# A nanobody against a DUF4325 domain

A phenylalanine on one of the target's helices lay under the starting nanobody's CDR3 loop, offering an aromatic surface amid many charged side chains. The target was a DUF4325 domain-containing protein from Pseudomonadota.

Target sequence: MVVKVMDHVRTASSYEDGDVIFRLILPPVMEGQRVEVDFTGITSVPSAFVNAAFVRLLEQVSLERAREVLTFVQSTRQINELIRSRFEFVEQEKKRLAGV

Starting nanobody: QVQLVESGGGLVQAGGSLRLSCAASGSISGLYIPGWYRQAPGKERELVAAIFFGRDTNYADSVKGRFTISRDNAKNTVYLQMNSLKPEDTAVYYCNFYVFDLKSEPLRVQEYWGKGTPVTVSS

Backbone model:
């Protein structure tokens, strides 16, 4: 499944924009289907967009499942690093709770 | 603000069962990790059970096979079914929710703790 972000939102600049993307990708992610998120035309996104679109998936799936099925294409280094940092923060909190 | 209210504790004989409930009052939205901790007199608080992302449950070795954590997302309630109770399970049991505030910049965690519910297992 391919989701081109700019086909569904104008700017990818808010939590609400992220929610649009989340609602599209949640069902296939829960089913273990591969999802490509295409950032063509977008150079940066705020944390609120990433949290709403991608971090919220962790309500339903493990981080391992999310990393396995999600691919970010036509993105920028800043977008990729922001997504990684948000997931890493959540994983670090999980590890702190589980055994530290 | 969120308040956690535990219930279901009490006095029980060894080999018995109890079911703890923890209900969140107030609004919880977004991603959270619910769990149960316990603290016996003179000991440190320890994790008993938690539900991590993807419904991944984690248990202390001392309770595996006897305790079951579950949750009802519609009610923001977490349960701990405690079977085959032993005197060593005697403690105050605390409900805990770690809530990720997905609208914050930077991403923040809010920790909510209940007041605790005493469990006494007599021999």
């Amino acid at each position: 499944m391919v989701v081109k972000v700019m086909d569904h939102v104008r700017t990818a600049s808010s939590y609400e924009d992220g929610d649009v993307i989340f609602r599209l990708i949640l069902p296939p992610v829960m089913e273990g289907q591969r999802v490509e998120v295409d950032f063509t035309g977008i150079t940066s996104v705020p944390s609120a967009f990433v949290n709403a679109a991608f971090v919220r998936l962790l309500e339903q799936v493990s981080l391992e499942r999310a990393r396995e099925v999600l691919t970010f294409v036509q993105s920028t280094r800043q977008i990729n690093e922001l997504i990684r940092s948000r997931f890493e923060f959540v994983e670090q909190e999980k590890k702190r709770l589980a055994g530290v | 603000q969120v308040q956690l209210v535990e219930s279901g504790g009490g006095l029980v004989q060894a080999g018995g069962s109890l079911r703890l409930s923890c209900a969140a009052s107030g609004s919880i939205s977004g991603l959270y990790i619910p769990g149960w901790y316990r603290q016996a007199p003179g000991k440190e608080r320890e994790l008993v059970a938690a539900i991590f992302f993807g419904r991944d449950t984690n248990y202390a070795d001392s309770v595996k096979g006897r305790f079951t954590i579950s949750r009802d997302n519609a009610k923001n309630t977490v349960y701990l079914q405690m079977n085959s109770l032993k005197p060593e399970d005697t403690a105050v049991y605390y409900c805990n929710f770690y809530v990720f505030d997905l609208k914050s910049e930077p991403l923040r965690v809010q920790e909510y703790w209940g007041k605790g519910t005493p469990v006494t297992v007599s021999s």

All structures and effects on binding were computed, with nothing measured experimentally. Numbering is sequential along each chain, without an antibody scheme. Every replacement was made in the nanobody, and each variant was built on and compared with the running best.

## 1. Lys103Arg and Pro106Gly

In CDR3, Lys103 rested against target Tyr15, while Pro106 had no consistent contact. The predicted effect of replacing both was positive, and the variant became the running best. Arg103 kept the tyrosine contact and added a salt bridge to target Glu16, while the backbones of binder Ser104 and Glu105 hydrogen-bonded to target Asn51 and Ser47, respectively. Arginine's reach, glycine's flexibility or both may have helped.

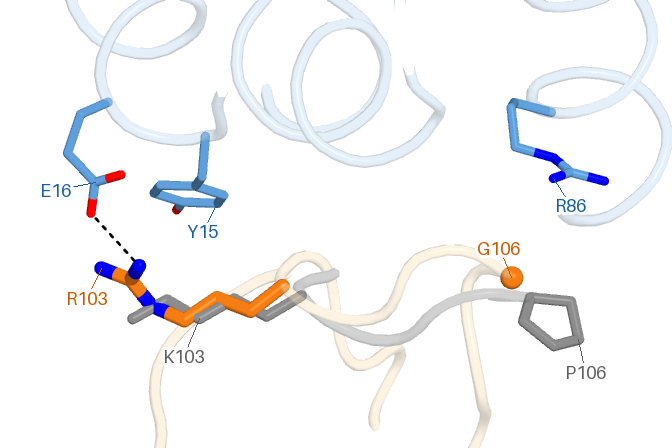
Lys103Arg and Pro106Gly near target Tyr15, Glu16 and Arg86, with old side chains gray, new ones orange and target residues blue. Throughout, dashed lines are the polar contacts of just the one model drawn; the discussion ignores those that don't recur across predictions.

## 2. Leu107Gly

Leu107 of CDR3 lay against target Asn51, Arg86 and Phe89. Removing its side chain was predicted to be deleterious. Glycine only grazed the latter two, and the backbone bonds from binder Ser104 and Glu105 disappeared, although others formed elsewhere. The leucine probably helped seat the whole loop.

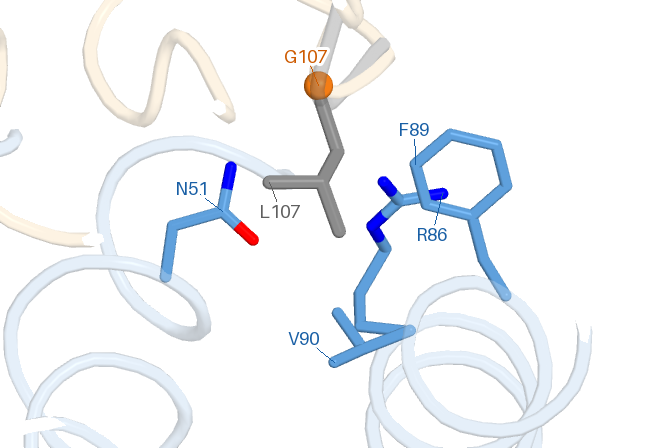
Leu107Gly with target Asn51, Arg86, Phe89 and Val90.

## 3. Glu105Pro

Glu105 bonded to target Ser47 through its backbone. Proline here was predicted to be beneficial and was carried forward. The backbone now bonded to target Arg86 as well, though both contacts were faint in later models. Shedding an unpaired carboxylate may have helped, as might stiffening the loop.

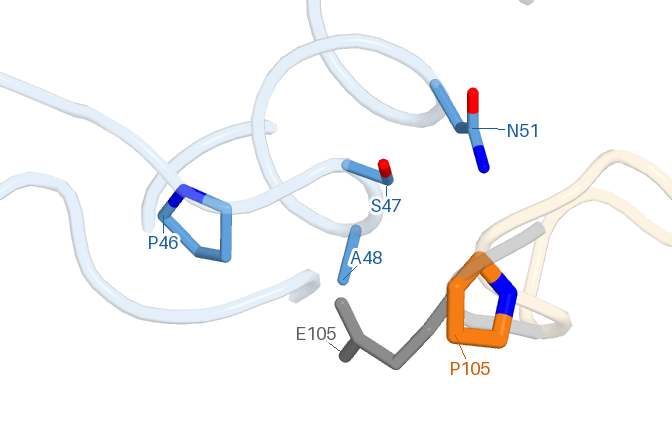
Glu105Pro with target Pro46, Ser47, Ala48 and Asn51.

## 4. Tyr32Leu, Ile33Leu, Gly54Arg and Arg108Pro

Ile33 of CDR1 touched target Leu97, Gly54 of CDR2 skimmed the region around target Gln60, and Tyr32 and Arg108 had no regular partners. Together the replacements had a positive predicted effect, and all were retained. Leu32 made a backbone hydrogen bond to target Glu59, and Leu33 spread across target Lys94, Leu97 and Ala98. Arg54 and Pro108 made no lasting contact, so a better CDR1 fit is a plausible but unisolated cause.

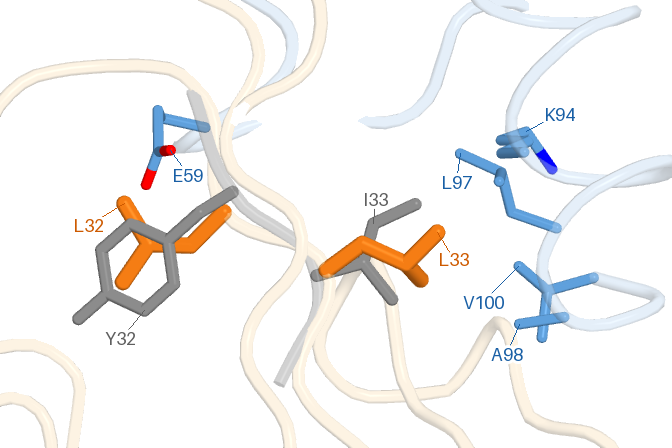
Ile33Leu and Tyr32Leu with target Glu59, Lys94, Leu97 and Ala98.

## 5. Phe53Gly

The ring of Phe53 in CDR2 lay along target Gln60, Val61 and Ser62. Its removal was predicted to be beneficial, giving a new running best. Gly53 itself made little contact, but binder Phe52 reached target Val100 and binder Arg54 settled against target Gln60. Losing the bulk apparently let the neighbors fit better.

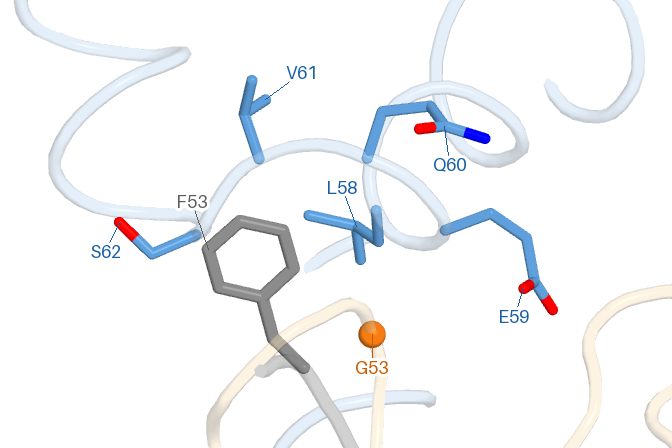
Phe53Gly with target Leu58 through Ser62.

## 6. Leu31Arg and Arg103Glu

Leu31 of CDR1 nestled against target Leu58, Glu59 and Val90, and Arg103 paired with target Glu16. The predicted effect was strongly negative. Arg31 kept only a backbone bond to target Glu59, while Glu103 still touched target Tyr15 but lost the salt bridge. Either the lost hydrophobic packing or the charge reversal could have been responsible.

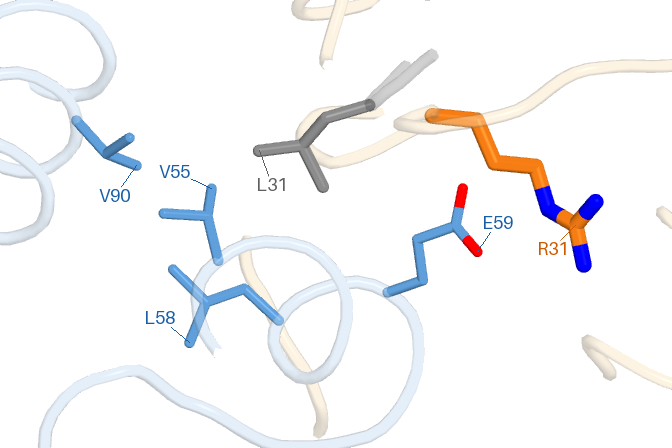
Leu31Arg with target Val55, Leu58, Glu59 and Val90.

## 7. Phe100His

Phe100 of CDR3 sat on target Phe89, Val90 and Glu93. Histidine was predicted to be highly deleterious. It left that patch, the pose shifted, and binder Leu31 lost target Leu58 and Val90. A smaller, more polar ring evidently could not anchor the nanobody on this largely hydrophobic surface.

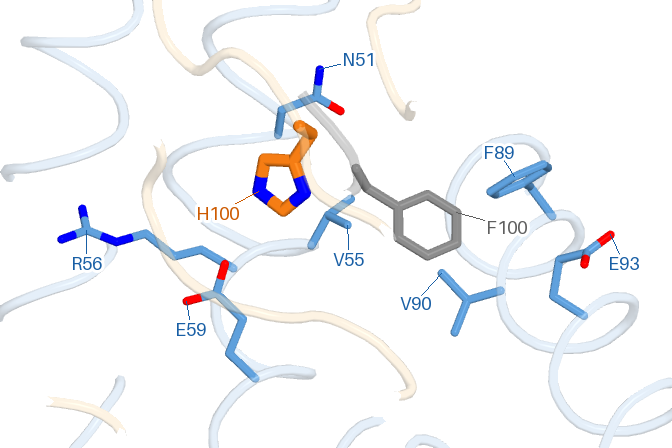
Phe100His with target Val55, Phe89, Val90 and Glu93.

## 8. Leu32Ile, Leu33Pro, Leu102Ile and Leu107Arg

Leu32 and Leu33 held CDR1 against target Glu59 and the Leu97 region. In CDR3, Leu102 covered target Asn51, Val55 and Arg56, and Leu107 adjoined target Arg86 and Phe89. The combination had a large negative predicted effect, and no reliable binding pose emerged. Proline may have distorted CDR1, or the new arginine may have been repelled by target Arg86.

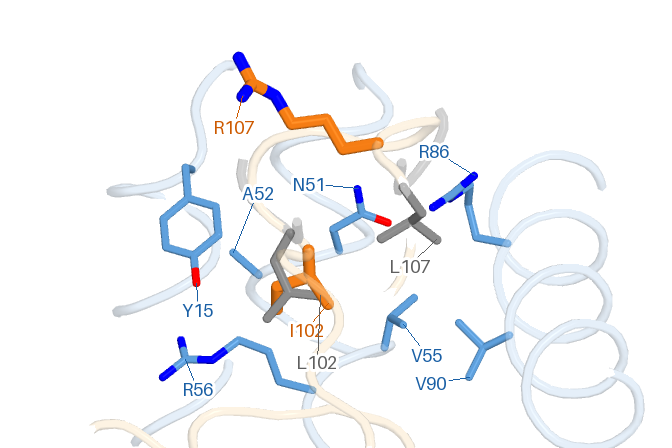
Leu102Ile and Leu107Arg with target Asn51, Val55, Arg56 and Arg86.

## 9. Gly53Arg and Thr57Tyr

In CDR2, Gly53 brushed target Leu58 and Glu59, and Thr57 brushed target Val100. This pair was predicted to be strongly deleterious. Arg53 contacted target Glu59, Val61 and Ser62 but approached the like charge of target Lys94, and Tyr57 found no partner. The nanobody shifted and its Leu31 lost its packing, suggesting crowding or repulsion at position 53.

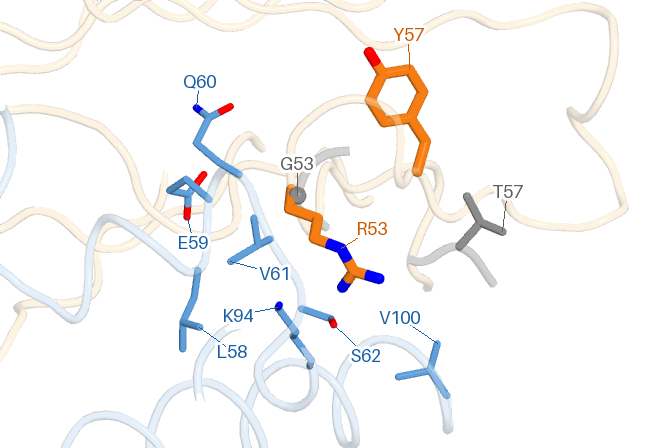
Gly53Arg and Thr57Tyr with target Glu59, Ser62, Lys94 and Val100.

## 10. Pro105Asn

Pro105 only lightly touched target Ser47, Asn51 and Arg86. Asparagine was predicted to be neutral, so proline stayed. Asn105 leaned on target Ser47 and made a backbone bond to target Arg86. The earlier gain here therefore probably owed more to losing glutamate than to proline's rigidity.

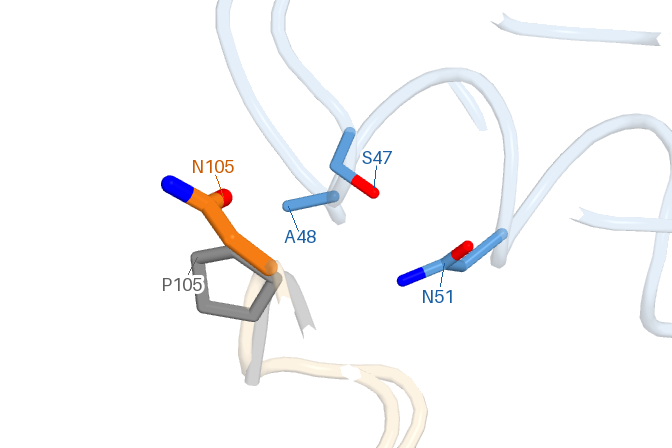
Pro105Asn with target Ser47, Ala48 and Asn51.

## 11. Asp56Glu, Asn58Leu, Phe100Leu and Pro105Ile

In CDR2, Asp56 formed a salt bridge with target Lys94, and Asn58 bonded to the backbone of target Ala98. Phe100 occupied the target's Phe89 patch, while Pro105 made only glancing contacts. The predicted effect was sharply negative. Leu100 retained only target Val90, and the bond from position 58 vanished. Glu56 kept its bridge but neared target Glu64 and Glu91, while Ile105 behaved much like asparagine. The missing ring is a likely contributor.

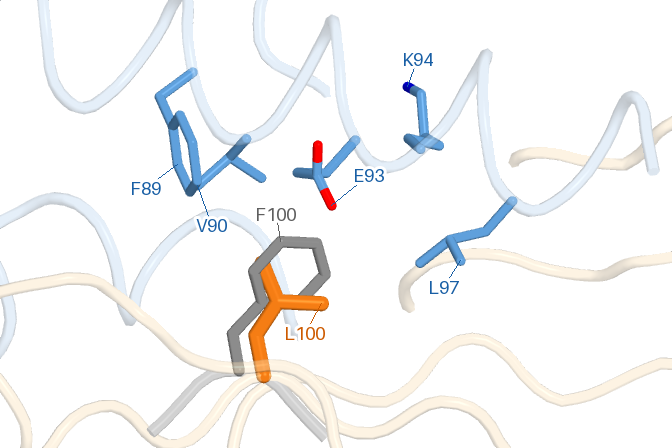
Phe100Leu with target Phe89, Val90 and Glu93.

## 12. Gly53Asn, Tyr98Val, Phe100Tyr and Leu102Ile

Gly53 lay near target Leu58, while Tyr98, Phe100 and Leu102 rested on target Leu97, Phe89 and Val55, respectively. The variant was predicted to be markedly deleterious. Asn53 and Tyr100 gained hydrogen bonds to the target backbone, but Tyr100 left target Phe89 and Val90, Ile102 left target Val55, and Val98 scarcely reached target Leu97. The new polar contacts seemingly could not repay the lost packing.

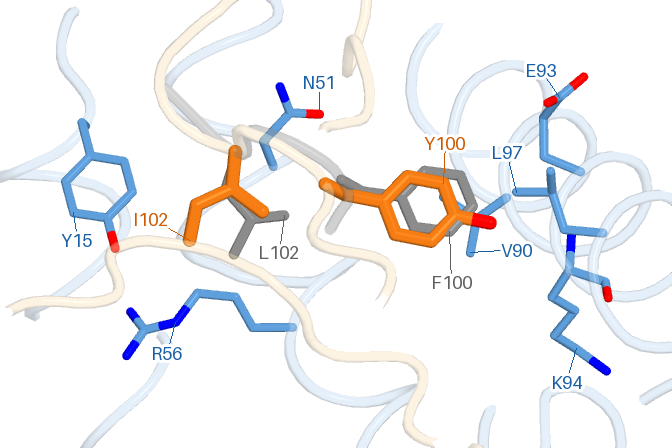
Leu102Ile and Phe100Tyr with target Tyr15, Arg56, Glu93 and Lys94.

## 13. Phe52Arg, Gly53Asp, Leu102Thr and Ser104Pro

Phe52 of CDR2 lay among target Leu58, Val90, Lys94 and Val100, next to the lightly engaged Gly53. Leu102 and Ser104 both made backbone bonds to target Asn51. The predicted effect was very negative, with no dependable model of the complex. Putting arginine into a hydrophobic site beside a lysine is one plausible cause among several.

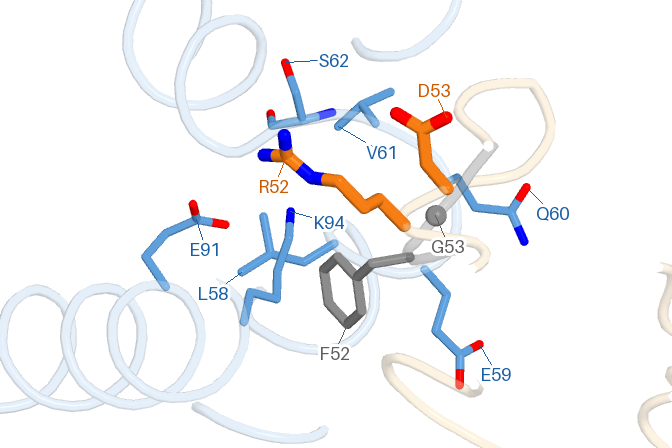
Phe52Arg and Gly53Asp with target Leu58, Glu59 and Lys94.

## 14. Arg54Ile

Arg54 lay against target Gln60 and hydrogen-bonded to it. Isoleucine made essentially no predicted difference and was not adopted. It preserved the packing without the bond, suggesting that neither the bond nor the charge mattered much.

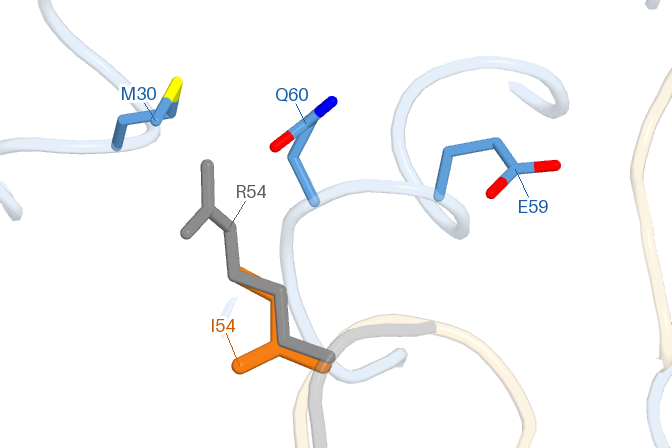
Arg54Ile with target Met30, Glu59 and Gln60.

## 15. Leu31Met, Ala50Val, Gly53Leu and Asp56Asn

Leu31 sat against target Leu58 and Val90, Ala50 and Gly53 just reached the target, and Asp56 paired with target Lys94. These replacements were predicted to be severely deleterious, and the nanobody could not be placed with confidence. Added bulk in CDR2 and removal of the salt bridge's acid are both possible explanations.

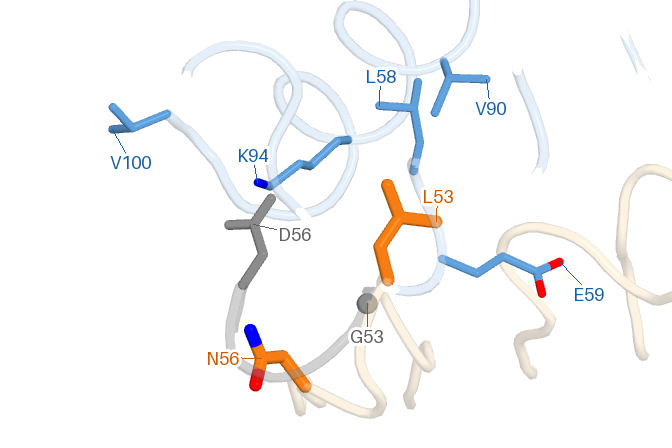
Gly53Leu and Asp56Asn with target Leu58, Glu59 and Lys94.

## 16. Phe52Asp, Gly53Ile, Phe100Tyr and Ser104Asn

Phe52 and Phe100 both touched target Val90, Gly53 skimmed target Leu58, and Ser104 bonded to target Asn51. A strongly negative effect was predicted. Without a trustworthy pose the cause remained open, though burying aspartate in place of Phe52 would probably be costly.

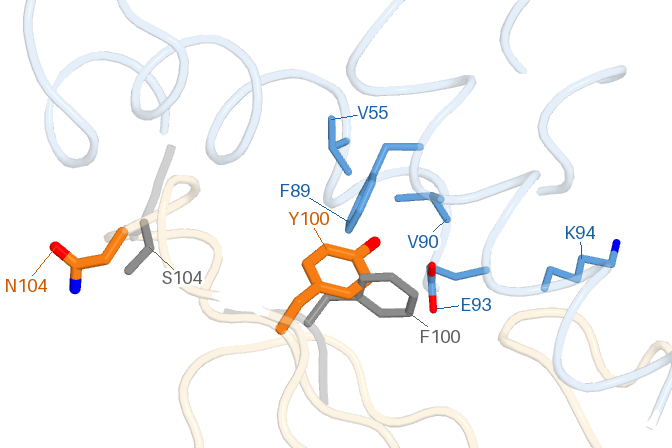
Phe100Tyr and Ser104Asn with target Val55, Phe89 and Val90.

## 17. Leu31Val, Asp56Glu, Tyr98Lys and Leu102Val

Leu31, Tyr98 and Leu102 rested on target Leu58, Leu97 and Val55, respectively, and Asp56 bridged to target Lys94. The set was predicted to be neutral, leaving the running best unchanged. Val31 touched target Val55 and Glu59, Glu56 kept the bridge, and Lys98 still lay on target Leu97. Val102 contacted target Tyr15 and Arg56 and kept its backbone bond to target Asn51. Each position seemed to retain enough of its role.

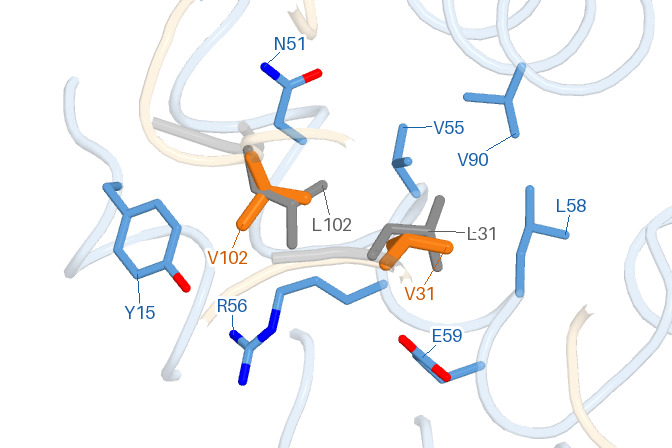
Leu102Val and Leu31Val with target Tyr15, Val55, Arg56 and Glu59.

## 18. Arg54Ala and Phe100Tyr

Arg54 engaged target Gln60, and Phe100 covered target Phe89, Val90 and Glu93. The predicted effect was negative. Ala54 lost most of its contact, whereas Tyr100 kept the ring's packing and added bonds to the backbone of target Val90 and Lys94. The cost could have come from shortening residue 54 or from burying a hydroxyl.

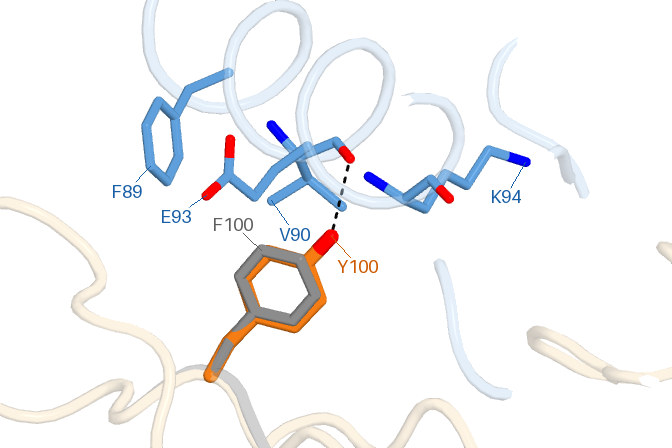
Phe100Tyr with target Phe89, Val90, Glu93 and Lys94.

## 19. Phe52Val, Phe100Leu, Ser104Leu and Gly106Ala

Phe52 and Phe100 flanked target Val90, Ser104 bonded to target Asn51, and Gly106 grazed target Arg86 and Phe89. The variant was predicted to be highly deleterious. Val52 lost target Leu58 and Val90, and Leu100 lost target Phe89 and Glu93, while contacts at 104 and 106 changed little. The smaller side chains probably underfilled the spaces left by the rings.

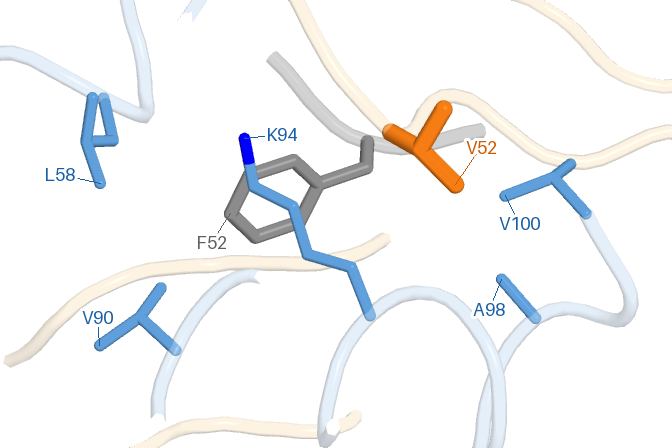
Phe52Val with target Leu58, Val90, Lys94 and Val100.

## What this target wants from a binder

The best design overall was variant 5, carrying Tyr32Leu, Ile33Leu, Phe53Gly, Gly54Arg, Lys103Arg, Glu105Pro, Pro106Gly and Arg108Pro. Its interface was modelled with confidence, and its predicted binding was far better than that of the start.

Final nanobody: QVQLVESGGGLVQAGGSLRLSCAASGSISGLLLPGWYRQAPGKERELVAAIFGRRDTNYADSVKGRFTISRDNAKNTVYLQMNSLKPEDTAVYYCNFYVFDLRSPGLPVQEYWGKGTPVTVSS

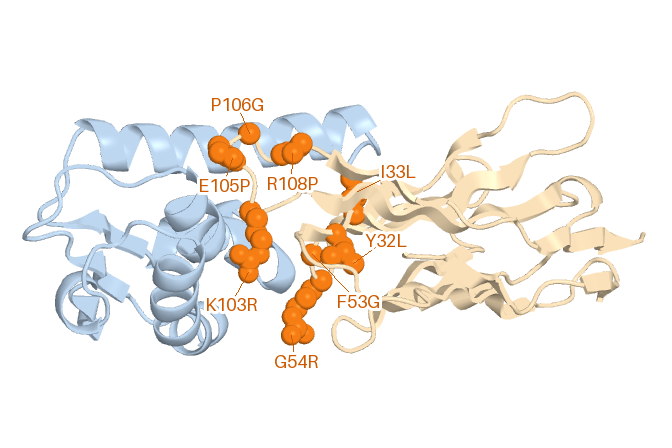
The final complex, with the target pale blue, the binder pale orange and side chains that differ from the start as orange spheres.

The predictions favored hydrophobic coverage of target Leu58, Phe89, Val90 and Leu97. Single replacements supported phenylalanine at binder position 100, leucine at 107 and glycine at 53. Combined variants pointed, less directly, to phenylalanine at 52 and aliphatic side chains at 31, 33 and 102.

Around that core, the favored designs had an acid at binder position 56 facing target Lys94, arginine at 103 facing target Glu16, and CDR3 backbone bonds to target Asn51. Binder position 54 accepted arginine or isoleucine, and 105 accepted proline or asparagine. The models argued against bulk at 53, charges in the hydrophobic sites, and trading ring packing for extra hydrogen bonds.